Nanobody substitutions against RuvC

The target is crossover junction endodeoxyribonuclease RuvC from Salmonella gallinarum.

Target sequence: MSIILGIDPGSRITGYGVIRQVGRQLTYLGSGCIRTKVDDLPSRLKLIYAGVTEIITQFQPDYFAIEQVFMAKNADSALKLGQARGVAIVAAVNQELPVFEYAARQVKQTVVGIGSAEKSQVQHMVRTLLKLPANPQADAADALAIAITHCHVSQNAMQMSESRLNLARGRLR

Starting nanobody, numbered sequentially along the chain: DVQLVESGGGLVQPGGSLRLSCAASGFTFDIIIQSWFRQAPGKEREFIGAIGVILGNTYYADSEKGRFTISRDNSKNTLYLQMNSLRPEDTAVYYCAAQPIFEASRRNPPYYWGQGTLVTVSS

Here is the predicted structure of the unmutated complex.
């Protein structure tokens, strides 16, 4: 049994999703958003750190999963996204959580079966896979999708050397 | 300097209700989690539940059966514990606690504690 925290980073809205894994069974524990309604970036980063720390303390996760950044947009947006992502990772590392990273295409492939899936398809499949009464908010759904992806990858890793996976990721305390 | 002060304790009959308050003052840095604990005579201190200041989420110990509700009034900087359907085994000293941003940890107990308020549930 393990608890997985997924994070969809963003300087203004950071999504989070928490699920429990028992074998192949996934159970929804919680999701939502950290909304930074202040204009200055340092204050936004502080709020992201505090919010992620609060979530980790509440849900006591075993693993932290976050989406990789792909630099396809303008430099300013990429830098701010990287800063928000870095702050979320530091919150996890300060709590000695192993940090795992997943590409957006991998997340979509795992959850929907199509690497180019649209955001609405991801929301729908997250609702279905976790048996939720309604679609979660978009950023929370993305975060849950990241957590689901970790659960899938960790099941496949049971057939692979645990030391190779731990060497690549588990050096983060 | 930094103070957490509980109030609202007292004697209550079984089946009764009671609301505890915890006033927080003197904090010069961010507190991100506030929580309630209790300690019955001769027993270990027991976690009841907590609220996150940033997100507003409440959560409770697994043993909690939903008779207690935690809330917070941001304008008064006050934490509440509403206790319903009280039983004699709920007799304990009730403590509020707080965790600052850099001391909050899934592994560490809260850093700041109040002095406690006694709740006695008895005929």
């Amino acid at each position: 049994m393990s608890i997985i925290l997924g994070i969809d980073p963003g300087s203004r809205i950071t999504g989070y999703g928490v699920i429990r894994q028992v074998g192949r069974q996934l159970t929804y524990l919680g999701s939502g958003c950290i909304r930074t309604k202040v204009d200055d970036l340092p204050s936004r980063l502080k709020l992201i750190y505090a919010g992620v720390t609060e979530i980790i303390t509440q849900f006591q996760p075993d693993y932290f999963a976050i989406e990789q950044v792909f630099m396809a947009k303008n430099a300013d947006s990429a830098l701010k996204l990287g800063q928000a992502r870095g702050v979320a990772i530091v919150a996890a590392v300060n709590q000695e959580l192993p940090v795992f990273e997943y590409a957006a295409r991998q997340v979509k492939q795992t959850v929907v079966g199509i690497g180019s899936a649209e955001k609405s398809q991801v929301q729908h499949m997250v609702r279905t896979l976790l048996k939720l009464p309604a679609n979660p908010q978009a950023d929370a759904a993305d975060a849950l999708a990241i957590a689901i992806t970790h659960c899938h990858v960790s099941q496949n890793a049971m057939q692979m050397s645990e030391s190779r996976l731990n060497l690549a990721r588990g050096r983060l305390r | 300097d930094v103070q957490l002060v509980e109030s609202g304790g007292g004697l209550v009959q079984p089946g009764g209700s009671l609301r505890l308050s915890c006033a927080a003052s003197g904090f010069t840095f961010d507190i991100i989690i506030q929580s309630w604990f209790r300690q019955a005579p001769g027993k270990e201190r027991e976690f009841i539940g907590a609220i996150g200041v940033i997100l507003g989420n409440t959560y409770y110990a697994d043993s909690e059966k939903g008779r207690f509700t935690i809330s917070r009034d941001n304008s008064k900087n006050t934490l509440y514990l509403q206790m319903n359907s009280l039983r004699p085994e709920d007799t304990a000293v009730y403590y509020c606690a707080a965790q600052p941003i850099f001391e909050a940890s899934r592994r560490n107990p809260p850093y700041y504690w109040g002095q406690g308020t006694l709740v006695t549930v008895s005929s």

All structures here are predicted, and every binding outcome is computed from their interfaces rather than measured.

Round 1. Under N57L, A104Q and R106M, the predicted affinity of the binder moves slightly downward. Binder L57 trades the asparagine's hydrogen bonds to target Y16 and Q58 for packing and backbone bonds around E54 and Q58. Binder Q104 rests on target T53 instead of bonding to Q95. M106 still lies against target L97 but loses the arginine's bonds to P61 and Q95. The added packing may not repay the lost polar contacts, and the starting design remains the parent sequence.

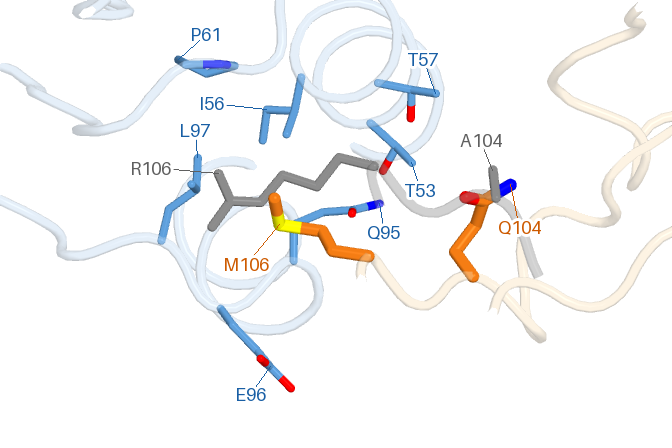
Binder R106M and A104Q near target T53, P61, Q95 and L97, with old side chains gray, new ones orange and target residues blue. These views use one predicted model apiece and draw its polar contacts as dashes; the description keeps to bonds found in a majority of the models.

Round 2. Predicted binding affinity following G52Y, L55E and F102L turns out far lower. The variant cannot be placed reliably, so its contacts are unknown. In the parent sequence, which stays, L55 sits among target Y16, I34, E54 and I55. A glutamate would plausibly suit this mostly nonpolar, partly acidic patch poorly, though the added bulk at binder position 52 could also contribute.

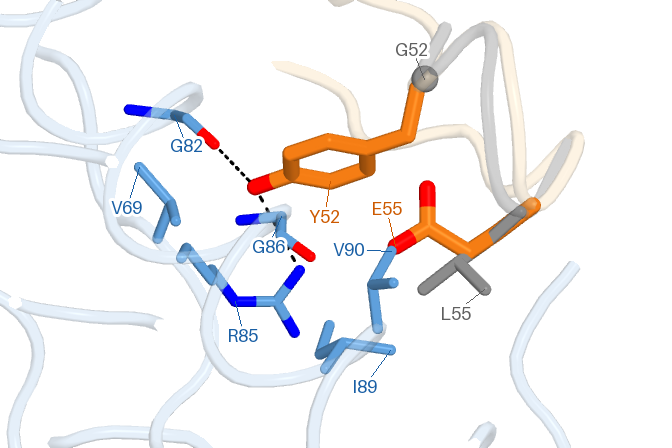
L55E and G52Y, with the old binder overlaid on the new pose, near target V69, R85 and I89.

Round 3. Modelled engagement of the target by the D30S, Q34M and P110K variant persists about unchanged. Binder S30 replaces a salt bridge to target K46 with a hydrogen bond, suggesting that the charge is dispensable. Binder positions 34 and 110 make no lasting contact before or after. The substitutions are not kept.

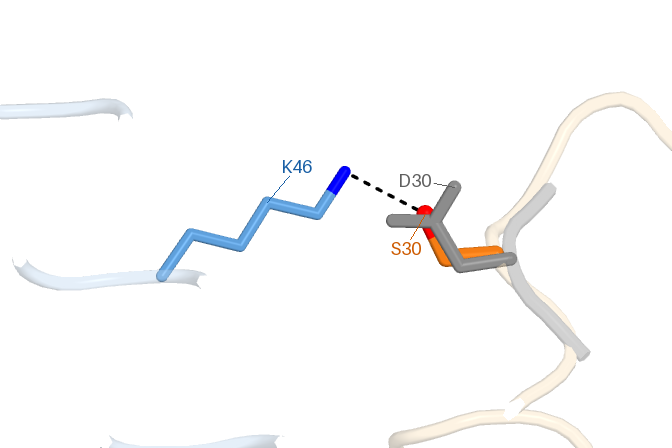
D30S beside target K46.

Round 4. The binder is modified through V53Y, N57T and R106Q, and its predicted affinity falls sharply. Binder T57 loses the hydrogen bonds to target Y16 and Q58, and binder Y59 comes off Q58 too. Q106 still bonds to target P61 and Q95 and reaches Q60, but no longer covers L97. Weakening both patches may explain the drop, although V53Y cannot be excluded. The parent sequence stands.

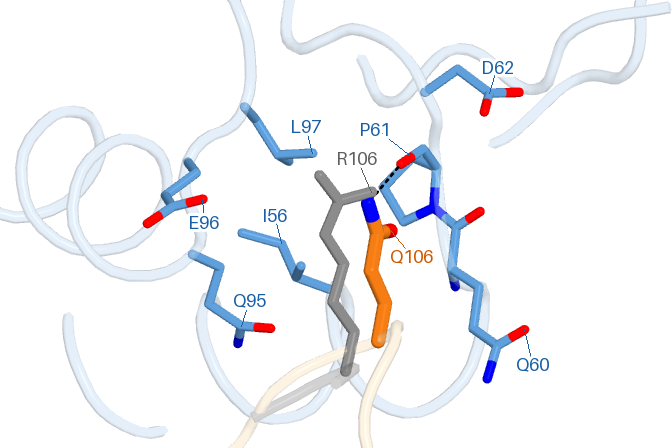
R106Q among target Q60, P61, Q95 and L97.

Round 5. The modelled interaction made by the T28I, I101V and S105P variant keeps roughly the strength of the parent sequence. Binder V101 retains the packing on target Y49 and A50 and adds T53, while P105 settles against target T57 and Q95. Binder position 28 stays out of contact. Losing the salt bridge to target K46 and a hydrogen bond to Q58 may offset these gains. Nothing is carried forward.

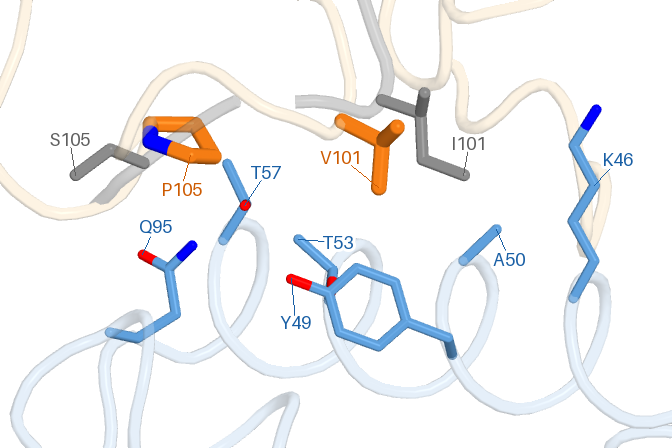
I101V and S105P with target Y49, A50, T53, T57 and Q95.

Round 6. The I33Q, Q99I and S105R variant is assessed here, and its predicted binding is stronger than that of the parent sequence. The contacts do not explain why. Binder Q33 gives up the isoleucine's packing on target E54 and T57, and binder positions 99 and 105 only graze target T57 and Q95, respectively, before and after. All three substitutions enter the parent sequence, with none singled out.

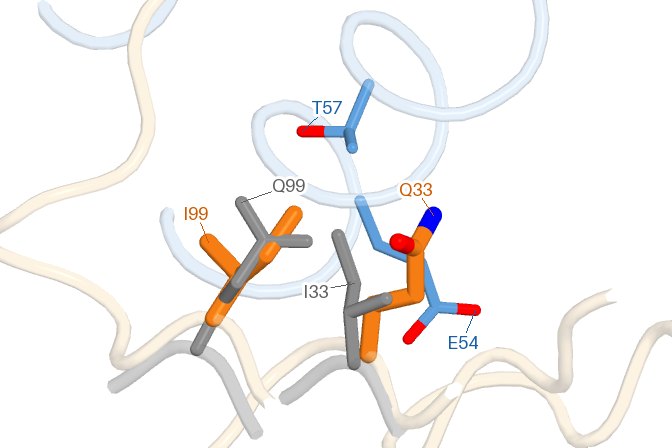
I33Q and Q99I near target E54 and T57.

Round 7. Under D30S, Q33T and I101V, the computed affinity hardly moves. Binder S30 lets go of the salt bridge to target K46, T33 remains marginal at target T57, and V101 preserves the packing on target Y49 and A50. The salt bridge again appears to matter little. The parent sequence is retained.

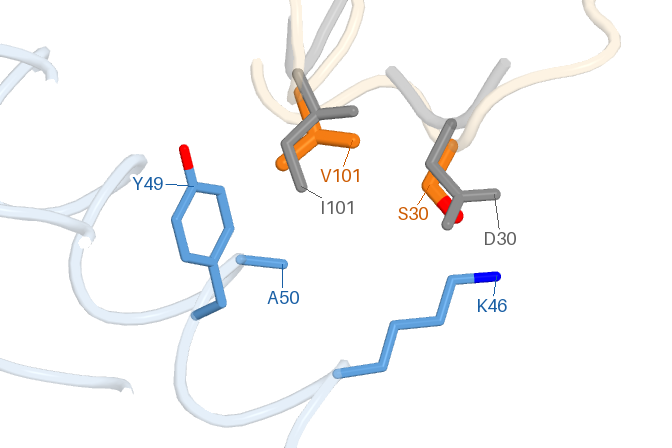
I101V and D30S with target K46, Y49 and A50.

Round 8. Expected binding affinity following V53N, L55Y and R107T turns out much lower, and no dependable pose emerges. In the parent sequence, V53 and L55 bond through their backbones to target E54, and R107 pairs with target D62. Tyrosine may be too large for the leucine's place beside target Y16 and I34, but its effect is not isolated. The variant is dropped.

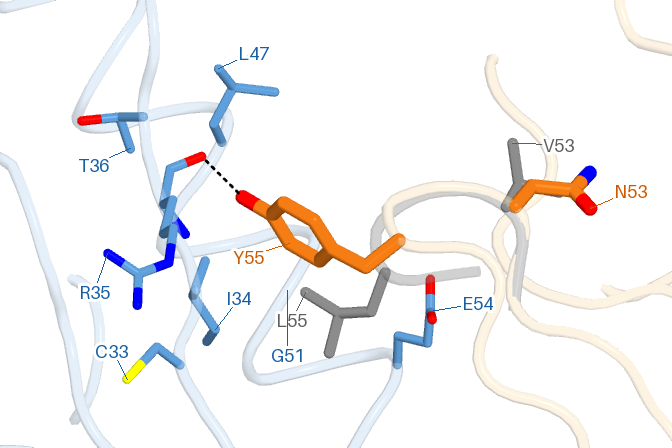
L55Y and V53N near target I34, L47, G51 and E54.

Round 9. Predicted engagement of the target by the I32S, L55I and Y59N variant wanes greatly. Binder I32 had spanned target A50, T53, E54 and T57 along a helix, whereas serine only brushes E54. Binder I55 keeps most of the leucine's contacts but exchanges target Y16 for G51, and N59 loses the aromatic packing on target Q58. The combined loss of nonpolar contact is a likely cause. The parent sequence stays.

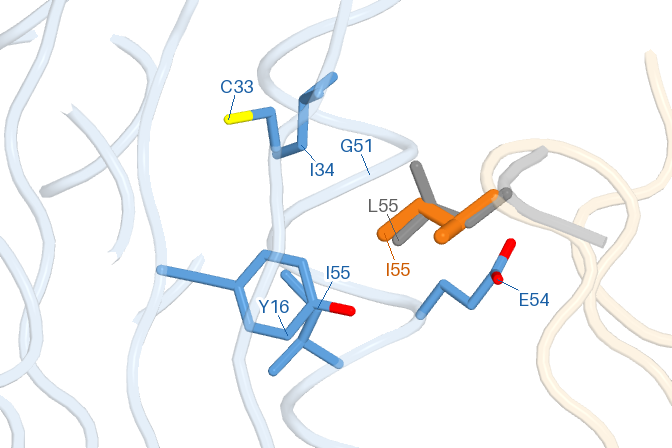
L55I among target Y16, I34, G51, E54 and I55.

Round 10. With I54H, L55K and R107H modifying the binder, its computed affinity falls steeply. The placement is too uncertain to read new contacts from. Binder I54 and L55 previously covered target A50, G51, Y16 and I34, and polar or charged replacements probably fit that surface badly. The arginine that paired with target D62 is also gone. None is kept.

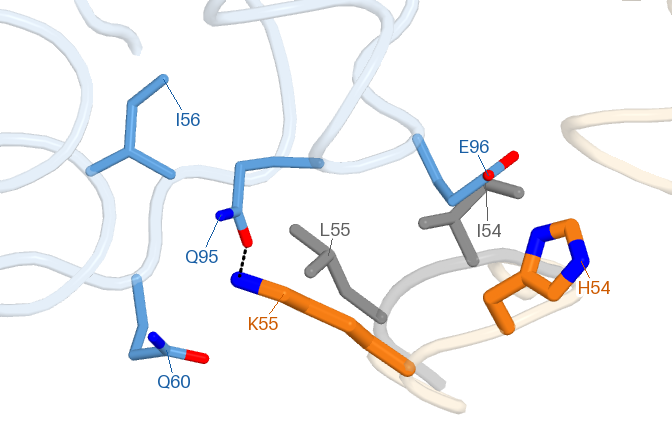
L55K and I54H, with the old binder superposed on the new pose, near target I56, Q60, Q95 and E96.

Round 11. The predicted interaction made by the V53R, R106H and R107Y variant loses much strength against the parent sequence. Binder R53 keeps the backbone bond to target E54. H106 engages target E96 in place of the arginine's I56, Q95 and L97, and Y107 forfeits the links to target Q60 and D62. A looser hold by CDR3 on this region could account for the loss, as could the new charge at binder position 53. The variant is set aside.

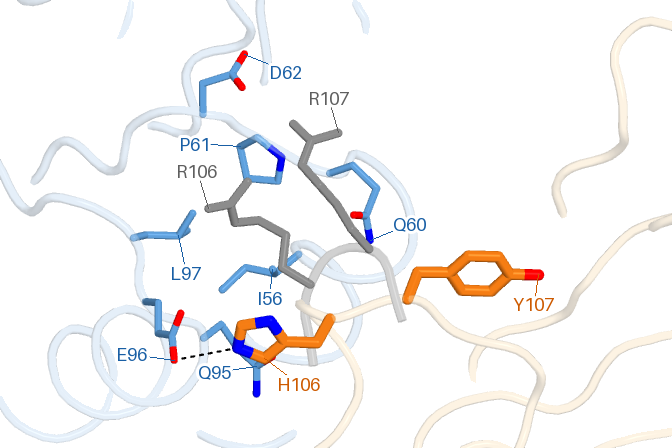
R106H and R107Y with target Q60, D62, Q95, E96 and L97.

Round 12. For the F29S, I101V and R105L variant, modelled binding is on par with that of the parent sequence. Binder V101 adds target T53 to its packing, position 29 has no stable contact either way, and L105 skims target Q95 as the arginine did. These sites seem tolerant, and the parent sequence is unchanged.

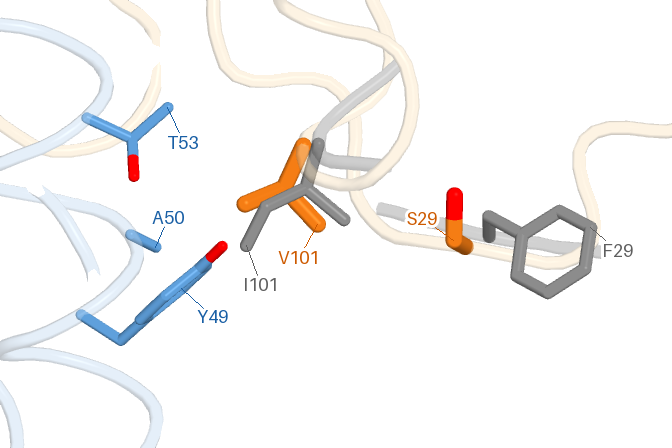
I101V and F29S with target Y49, A50 and T53.

Round 13. Under Q33T, A104P and R105G, predicted affinity stays about where it was. Binder T33 now leans on target T57, while P104 packs against target N94 and G105 bonds to it backbone to backbone. Binder R106 shifts from target Q95 and L97 toward N94 and E96. CDR3 appears to swap one set of contacts for a comparable one. The substitutions are not adopted.

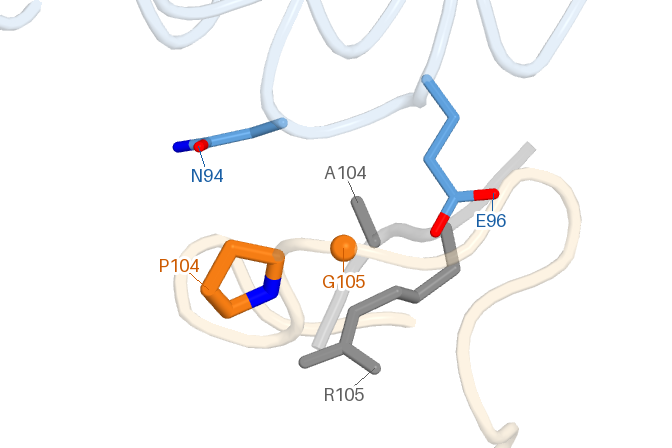
A104P and R105G, with the old binder overlaid on the new pose, beside target N94 and E96.

Round 14. Computed binding affinity following G56E, R105T and R107T turns out essentially unchanged. Binder E56 stays at the fringe of target E54, and T105 gains packing on target Q95. T107 loses both the backbone bond to target Q60 and the salt bridge to D62, which suggests that arginine is not required there. The parent sequence stands.

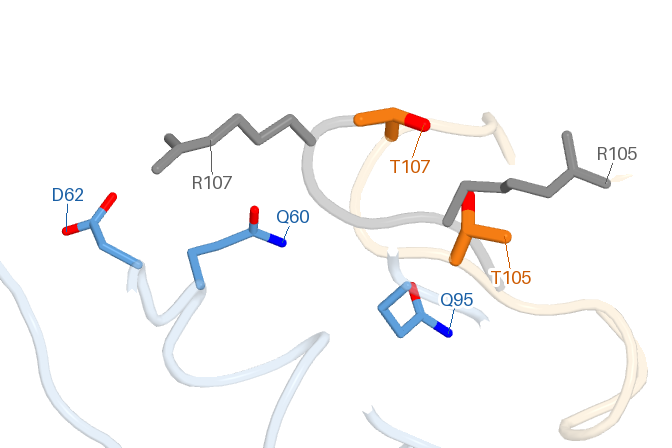
R105T and R107T near target Q60, D62 and Q95.

Round 15. Modelled engagement of the target by the D30Q, I101V and P110K variant intensifies. Binder Q30 gives up the salt bridge to target K46, V101 adds target T53 to Y49 and A50, and position 110 remains out of contact. Wider packing on the helix might help, but it brought no net gain in rounds 5 and 12, so the cause is unresolved. All three join the parent sequence.

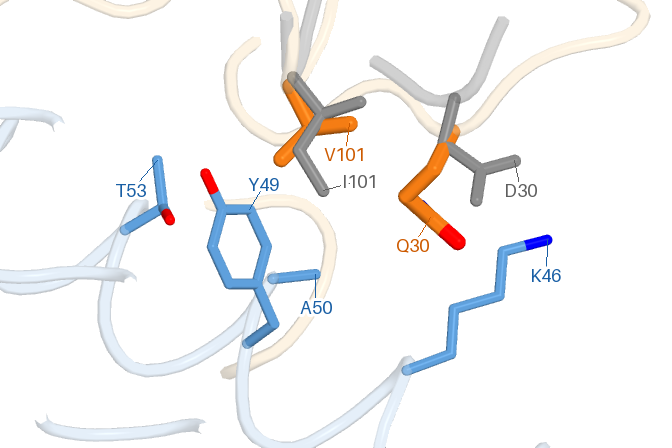
I101V and D30Q with target K46, Y49, A50 and T53.

Round 16. The binder is altered through L55N, Y59L and I99S, and its expected affinity falls a long way. Binder N55 forms hydrogen bonds with target G51 and E54 but leaves Y16 and I34. L59 scarcely reaches target Q58, and S99 loses a faint contact with target T57. New polar bonds apparently cannot replace the leucine and tyrosine packing. The variant is discarded.

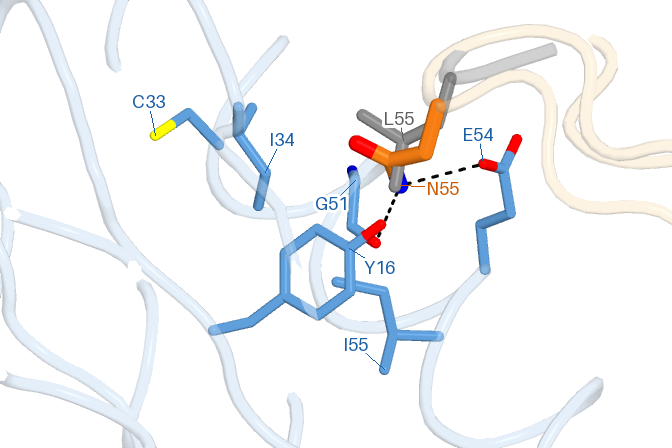
L55N among target Y16, I34, G51, E54 and I55.

Round 17. The predicted interaction made by the F29D, F102N and R107G variant gains slightly in strength over the parent sequence. Binder positions 29 and 102 have no persistent contact before or after. G107 makes a backbone bond to target Q60, which the arginine only grazes in this parent sequence, and binder I32 regains target T53. Glycine's flexibility may help the loop settle, though its share is not isolated. All three are kept.

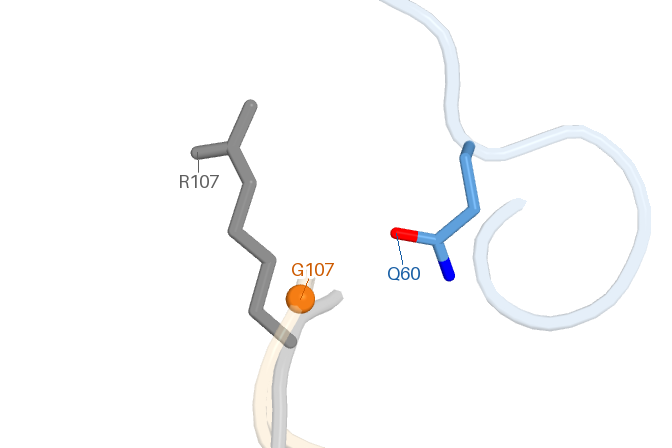
R107G beside target Q60.

The best design overall is that of round 17, carrying F29D, D30Q, I33Q, Q99I, I101V, F102N, S105R, R107G and P110K. It is predicted to bind far better than the starting nanobody, with a confidently modelled interface.

Final sequence: DVQLVESGGGLVQPGGSLRLSCAASGFTDQIIQQSWFRQAPGKEREFIGAIGVILGNTYYADSEKGRFTISRDNSKNTLYLQMNSLRPEDTAVYYCAAIPVNEARRGNPKYYWGQGTLVTVSS

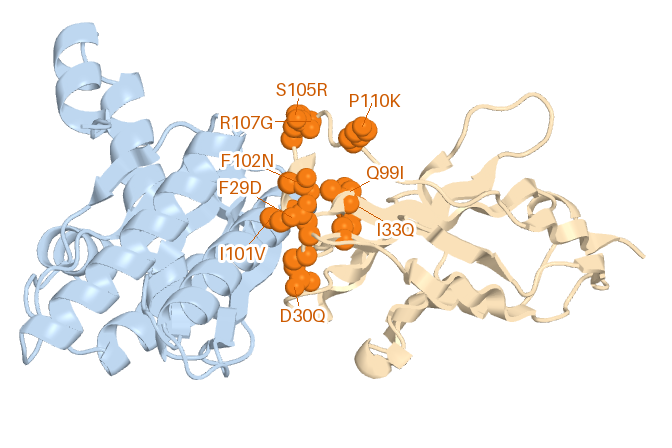
The whole final complex, with the target pale blue, the binder pale orange and side chains that differ from the start as orange spheres.

The predictions favor a binder with an aliphatic CDR2 tip: I54 against target L47, A50 and G51, and L55 against target Y16, I34 and I55. The backbone of binder residues 53 to 55 bonds to target E54. Alongside, binder N57 supplies an amide for target Y16 and Q58, and Y59 lays an aromatic ring on Q58. Branched nonpolar side chains at binder positions 32 and 101 cover the target helix from Y49 to E54. In CDR3, the long R106 both bonds to the target backbone at P61, Q95 and E96 and packs against L97, supported by backbone bonds from binder A104 and G107.

The predictions disfavor replacing binder L55, since every variant with a charged, polar, aromatic or differently branched residue there fares far worse. Variants that replace binder V53, N57, Y59 or R106, or make I32 or I54 polar, also lose ground, although each of these changes came with others. Salt bridges from binder positions 30 and 107 appear unnecessary, and positions 29, 33 and 105 accept varied side chains.